The target is a small CPxCG-related zinc finger protein from Syntrophomonadaceae.

Target sequence: MAISDDLAYELAYLSANGLDLEWSDMVCPDCGSKLTVIAVNDNRVPDFEVVICPVCEAQVKRIRADIGYRIAEIKTSAP

Starting nanobody, numbered sequentially along the chain: QVQLQESGGGLVQAGGSLRLSCAASGNISSSDAMGWYRQAPGKEREFVAAIFGETHTIYADSVKGRFTISRDNAKNTVYLQMNSLKPEDTAVYYCASLRRNYWGQGTQVTVSS

Predicted starting complex, target first:
Amino acid sequence: MAISDDLAYELAYLSANGLDLEWSDMVCPDCGSKLTVIAVNDNRVPDFEVVICPVCEAQVKRIRADIGYRIAEIKTSAP
Amino acid sequence: QVQLQESGGGLVQAGGSLRLSCAASGNISSSDAMGWYRQAPGKEREFVAAIFGETHTIYADSVKGRFTISRDNAKNTVYLQMNSLKPEDTAVYYCASLRRNYWGQGTQVTVSS
Repeated sequence: MAISDDLAYELAYLSANGLDLEWSDMVCPDCGSKLTVIAVNDNRVPDFEVVICPVCEAQVKRIRADIGYRIAEIKTSAP
Repeated sequence: QVQLQESGGGLVQAGGSLRLSCAASGNISSSDAMGWYRQAPGKEREFVAAIFGETHTIYADSVKGRFTISRDNAKNTVYLQMNSLKPEDTAVYYCASLRRNYWGQGTQVTVSS
């Protein structure tokens, strides 16, 4: 998984605090970038957000994200 | 459904070592993000270590250099090697699948001085 260390630590700490993390893999319809999106939910008041592609700024998908979301481009090459 | 079962906890003297295991049963991907968390009495649960995929590891500052997370995908198992244990490491240790939000029941680690 090709997420940054900063994002990895943030996700780990959000989980420790009992927030519900919902992971989704998706593809930007405009530029084809592979994305992982992590919705952050406290399950109190439902809220919805439109995911914006970090590569081309296109609207990707509307998701439930009570607190907000985090997003990373999935880069498939490891070496 | 996936079940996570921790083992390897117990009583150990300060400076000692333990190796925790987290066996997963059911349909879990070997690429899932797995982590270890701990909770001491009267304290909030805290992050200890996580592994994303096969080799991307992160650690809480309090355990860096002493603890090592690893996984054996053939055995569907995640490990936490704990060295140079201190009394402040005393806690219930939980294994978790971060992408699937599954948690084990926990294993007690007690470090005596």

All structures and binding outcomes here came from computational prediction, not measurement.

## Variant 1

One would expect the F52M, I58V, R99K variant to bind far more weakly than the starting design. In the binder's CDR2, F52 had packed against target M1, I3, A8 and W23, and I58 against A8 and Y9. In CDR3, R99 had lain against target M1 and W23 and formed a salt bridge with D25. The variant had no reliable pose, so the loss could not be assigned to one mutation.

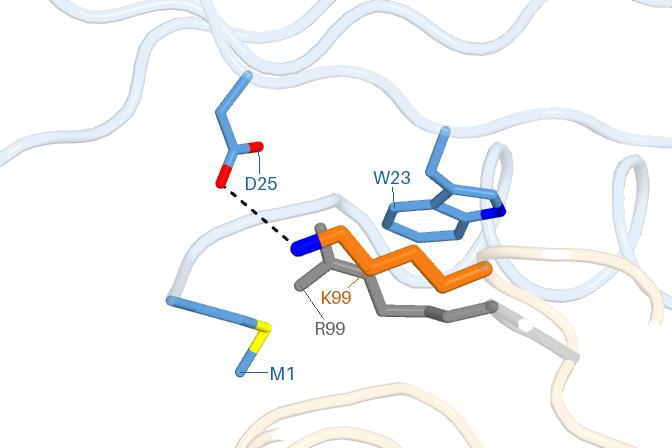
R99K beside target M1, W23 and D25, with the old side chain gray, the new one orange and target residues blue. In every panel, a dashed line is a polar contact in that particular model; the text counts only contacts that most of the models share.

## Variant 2

Carrying Y59M, R99Q and N101R, the binder was predicted to attach much less firmly, and its placement became uncertain. The backbone of Y59 in CDR2 had hydrogen-bonded to target Y9, and N101 in CDR3 to target D20. Glutamine at 99 lacked the charge for the salt bridge, though its share of the loss was unknown.

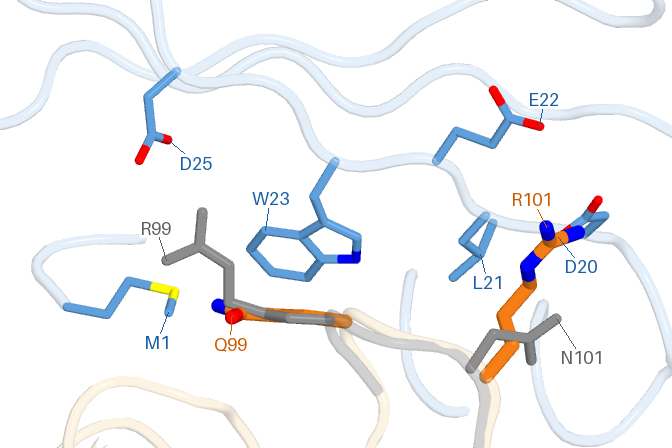
R99Q and N101R laid onto the earlier pose, near target M1, D20, L21, E22, W23 and D25.

## Variant 3

With S31A, G53E and R99H introduced, predicted affinity rose. H99 kept the packing on target W23 but gave up M1 and the D25 salt bridge. A31 in CDR1 made no lasting contact, and E53 in CDR2 sat near the like-charged target E73. Binder H56 gained a hydrogen bond to the target's I3 backbone, while F52 lost contact with M1. These mixed changes did not clearly explain the gain, but all three mutations were carried forward.

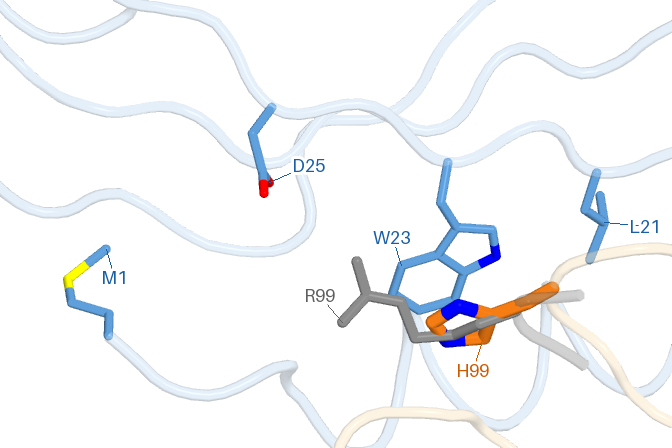
R99H with target M1, L21, W23 and D25.

## Variant 4

The F52L variant was expected to bind far more weakly than the best design so far. The phenylalanine had rested against target I3, A8 and W23, and with leucine no dependable pose emerged. Since leucine is also hydrophobic, this lone mutation suggested that the patch needed the ring's size or flat shape.

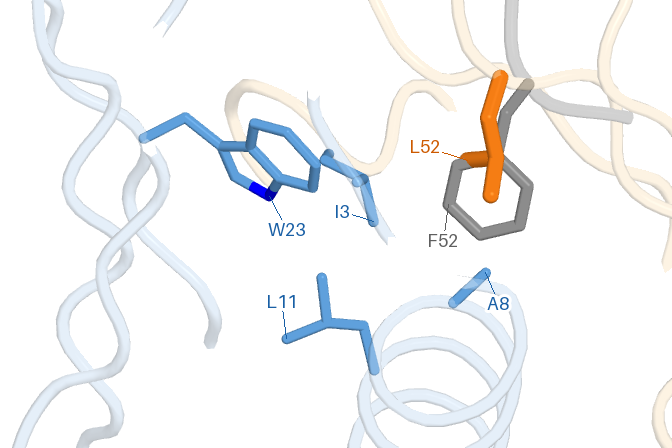
F52L with target I3, A8, L11 and W23.

## Variant 5

Carrying A33G, Y59F and L98K, the binder was modelled as attaching much less firmly, with no settled pose. A33 in CDR1 had made no consistent contact, and Y59 had bonded through its backbone. L98 in CDR3 had packed on target A12, so lysine may have brought a charge into a nonpolar spot, although it was not tested alone.

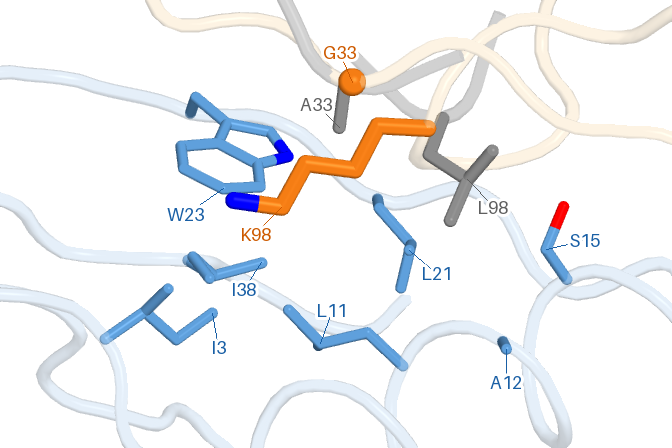
L98K and A33G laid onto the earlier pose, near target I3, L11, A12, S15, L21, W23 and I38.

## Variant 6

With E53R and I58L introduced, predicted affinity fell sharply and the pose became unreliable. Arginine might have relieved the repulsion from target E73, but no net benefit appeared. Leucine, which branches differently from isoleucine, may have fitted less well against target A8 and Y9.

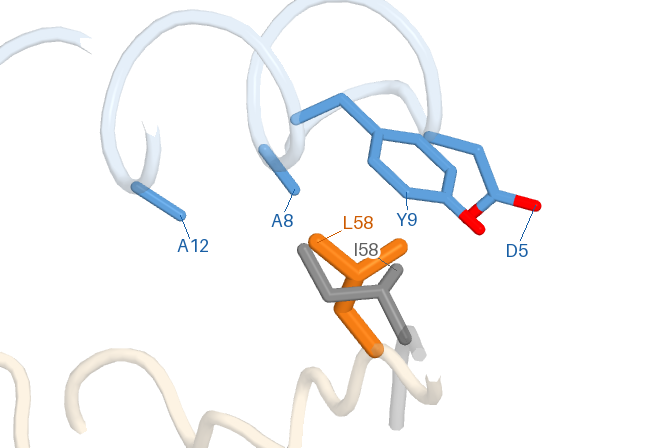
I58L with target D5, A8, Y9 and A12.

## Variant 7

One would expect the H99G variant to bind far more weakly than the best design so far. Glycine removed the side chain that had packed on target W23, and no convincing pose remained. Lost packing, a more flexible CDR3, or both could account for this.

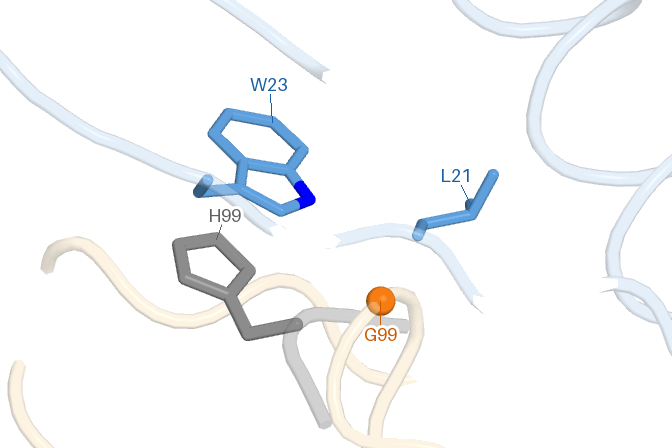
H99G laid onto the earlier pose, near target L21 and W23.

## Variant 8

Carrying I58V and H99R, the binder was predicted to attach much less firmly and could not be placed reliably. Arginine at 99 had been compatible with the starting pose, which cast suspicion on valine, one carbon shorter where I58 met target A8 and Y9.

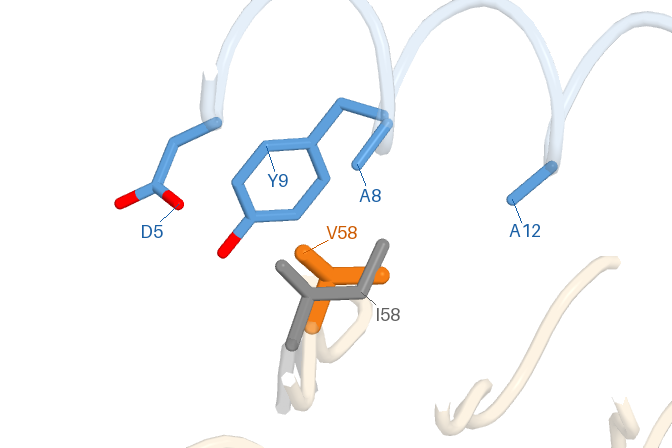
I58V with target D5, A8, Y9 and A12.

## Variant 9

With I58K and R100Y introduced, computed affinity dropped steeply, leaving no trustworthy pose. R100 in CDR3 had only grazed target L21. Replacing I58 with a flexible, charged side chain against target A8 and Y9 seemed the likelier cause, though the two were not separated.

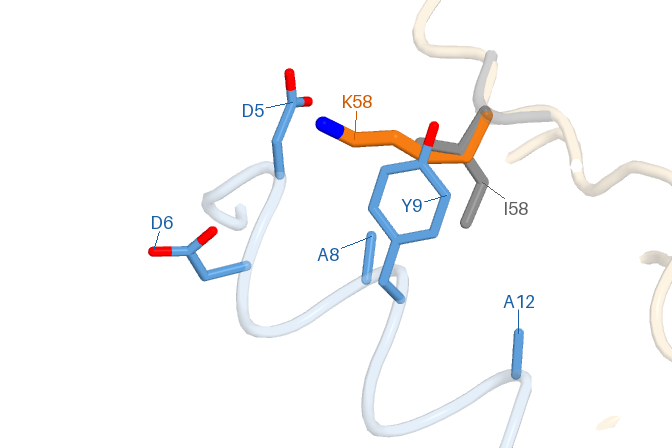
I58K laid onto the earlier pose, near target D5, D6, A8, Y9 and A12.

## Variant 10

The H56F, H99R, R100N variant was expected to bind more weakly than the best design so far. F56 in CDR2 packed on target M1, S4, D5 and A8, but could not make histidine's hydrogen bonds to D5 and the I3 backbone. R99 kept W23 and restored the salt bridge to target D25, while N100 made no stable contact. Binder A33 reached target W23, and E53 no longer lay near E73. The lost hydrogen bonds may have outweighed these gains.

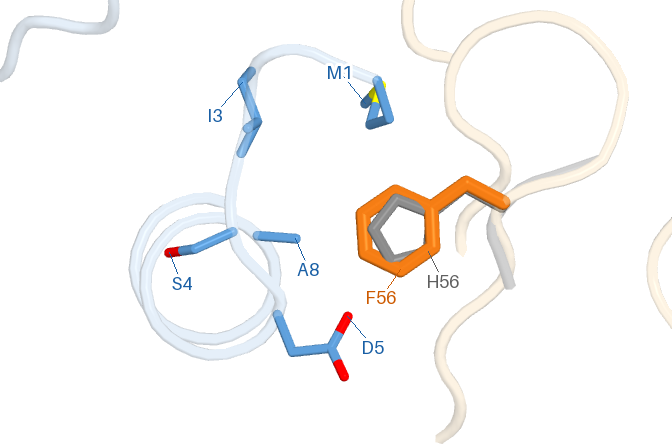
H56F with target M1, I3, S4, D5 and A8.

## Variant 11

Carrying F52H and L98F, the binder was modelled as attaching far less firmly, without a clear pose. Histidine offered a smaller, more polar ring to target I3, A8 and W23, while phenylalanine added bulk where L98 had met target A12. Either could have spoiled the fit.

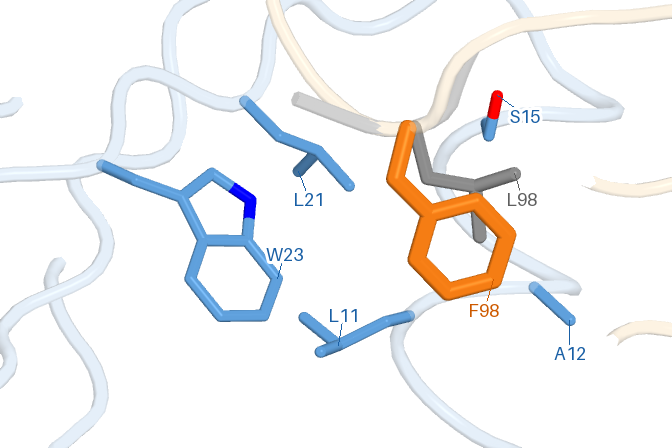
L98F laid onto the earlier pose, near target L11, A12, S15, L21 and W23.

## Variant 12

With I58F, L98F and R100Y introduced, predicted affinity fell greatly and the pose was undetermined. Rings at 58 and 98 may have crowded the target helix bearing A8, Y9 and A12. The effect of tyrosine where R100 had brushed target L21 could not be distinguished.

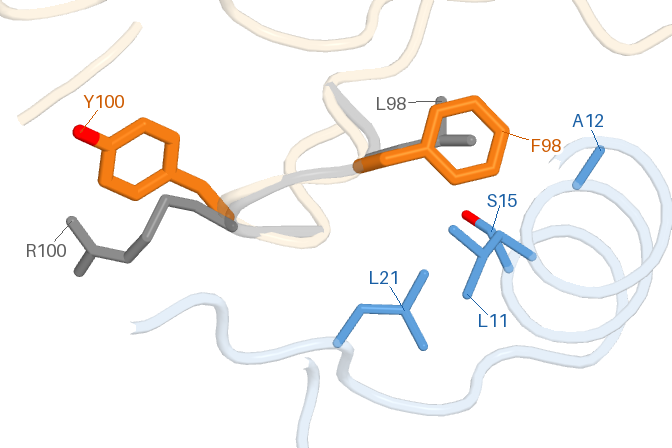
L98F and R100Y laid onto the earlier pose, near target L11, A12, S15 and L21.

## Variant 13

One would expect the F52L, N101R variant to bind far more weakly than the best design so far. It had no credible pose. N101 had packed on and hydrogen-bonded to target D20, an acid that arginine might suit. However, F52L had been enough for a large loss by itself, so little was learned about position 101.

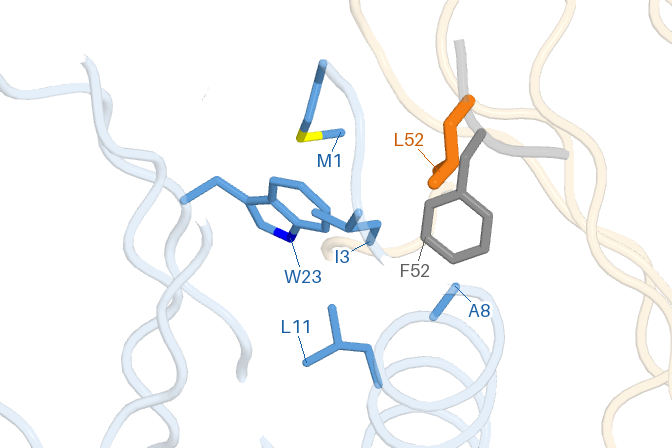
F52L with target M1, I3, A8, L11 and W23.

## Variant 14

Carrying D32I, the binder was predicted to attach more firmly. The CDR1 aspartate had made no lasting contact, whereas isoleucine packed on target M1 and W23. Replacing a charge with a hydrophobic side chain probably suited these nonpolar neighbors. Binder E53 also gained packing on target M1 and a hydrogen bond to its backbone, and H99 reached target E22. D32I was kept.

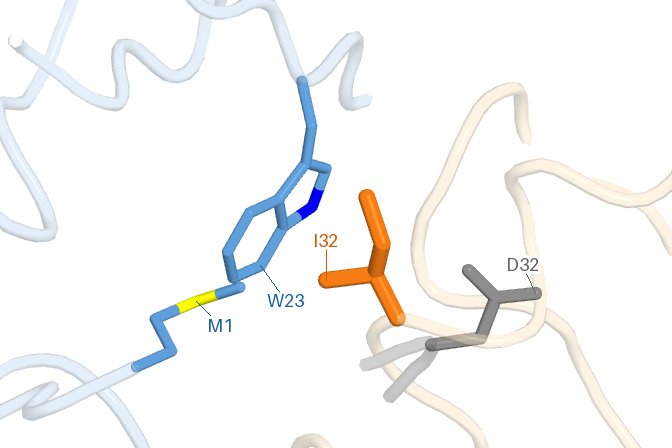
D32I with target M1 and W23.

## Variant 15

With E53G and L98M introduced, predicted affinity rose. L98 had by then packed on target L11 and hydrogen-bonded through its backbone to W23. Methionine kept both contacts and added A12 and S15, perhaps because its flexible chain could follow the helix surface. Glycine gave up E53's hold on target M1 but removed a charge facing an acidic target, and binder R100 lost its packing on target E22. Both mutations were carried forward, their separate effects unknown.

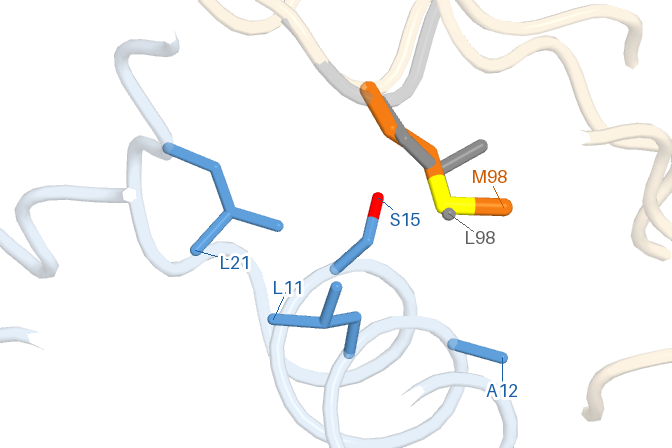
L98M with target L11, A12, S15 and L21.

## Variant 16

The F52L, Y59L, N101D variant was expected to bind far more weakly than the best design so far, and it found no reliable pose. It removed the ring that now packed on target I3, A8, L11 and W23, which was probably damaging enough. Aspartate at 101 may also have been repelled by target D20, while the effect on the backbone bond from 59 to target Y9 was unclear.

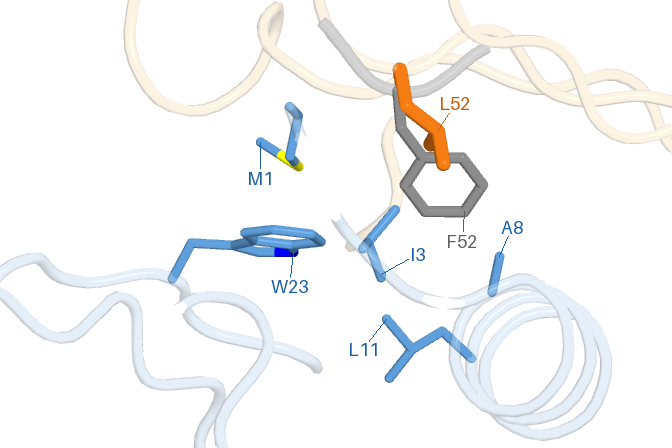
F52L laid onto the earlier pose, near target M1, I3, A8, L11 and W23.

## Variant 17

Carrying A31Y and N101Y, the binder was predicted to attach less firmly. A31 had skimmed target M1, and tyrosine made no consistent contact there. Y101 traded asparagine's packing on target D20 for glancing contacts with S15, L19 and D20. Binder I32 gained packing on target M1, but neither new ring appeared to find a useful seat.

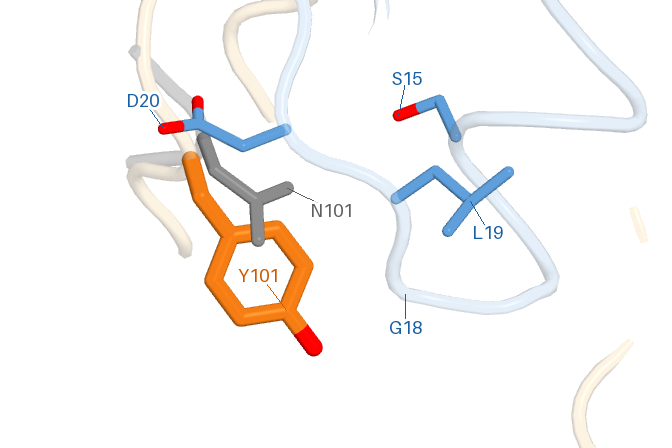
N101Y with target S15, G18, L19 and D20.

## What the target wants

Variant 15 was the best overall, differing from the start by S31A, D32I, L98M and R99H. It was predicted to bind far better than the starting design, with moderate confidence in the interface.

Final sequence: QVQLQESGGGLVQAGGSLRLSCAASGNISSAIAMGWYRQAPGKEREFVAAIFGETHTIYADSVKGRFTISRDNAKNTVYLQMNSLKPEDTAVYYCASMHRNYWGQGTQVTVSS

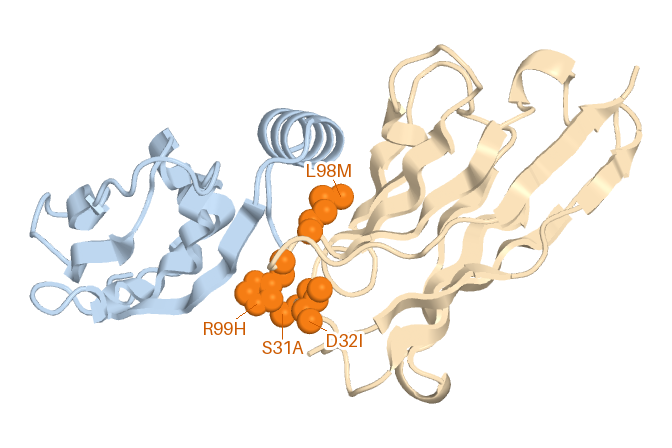
The final complex, with the target pale blue, the binder pale orange and side chains that differ from the start as orange spheres.

The predictions favored close nonpolar packing on the target's A8 to A16 helix and W23. Binder F52 and H99 had the clearest support from single mutations: an aromatic ring at 52 against I3, A8, L11 and W23, and a substantial side chain at 99 against W23. Hydrophobic I32 was preferred to aspartate, although its contacts were not steady in the final model. Binder I58 and framework F47 covered target A8, Y9 and A12 between them, and flexible M98 lay along L11, A12 and S15.

Polar contacts surrounded this core. Binder H56 hydrogen-bonded to target D5 and the M1 and I3 backbone, and the backbone of Y59 to target Y9. Framework Y37 bonded to target S15 and the A12 backbone, and R45 to the A16 backbone. Binder residues 98 to 100 hydrogen-bonded to the target's L21 to W23 strand, with R100 forming a salt bridge to E22 and N101 resting on D20.

The predictions argued most directly against leucine at 52 and glycine at 99. More tentatively, since these came only in combinations, they disfavored replacing I58, putting a charge or ring at 98, losing the hydrogen bonds at 56, and enlarging 31 or 101.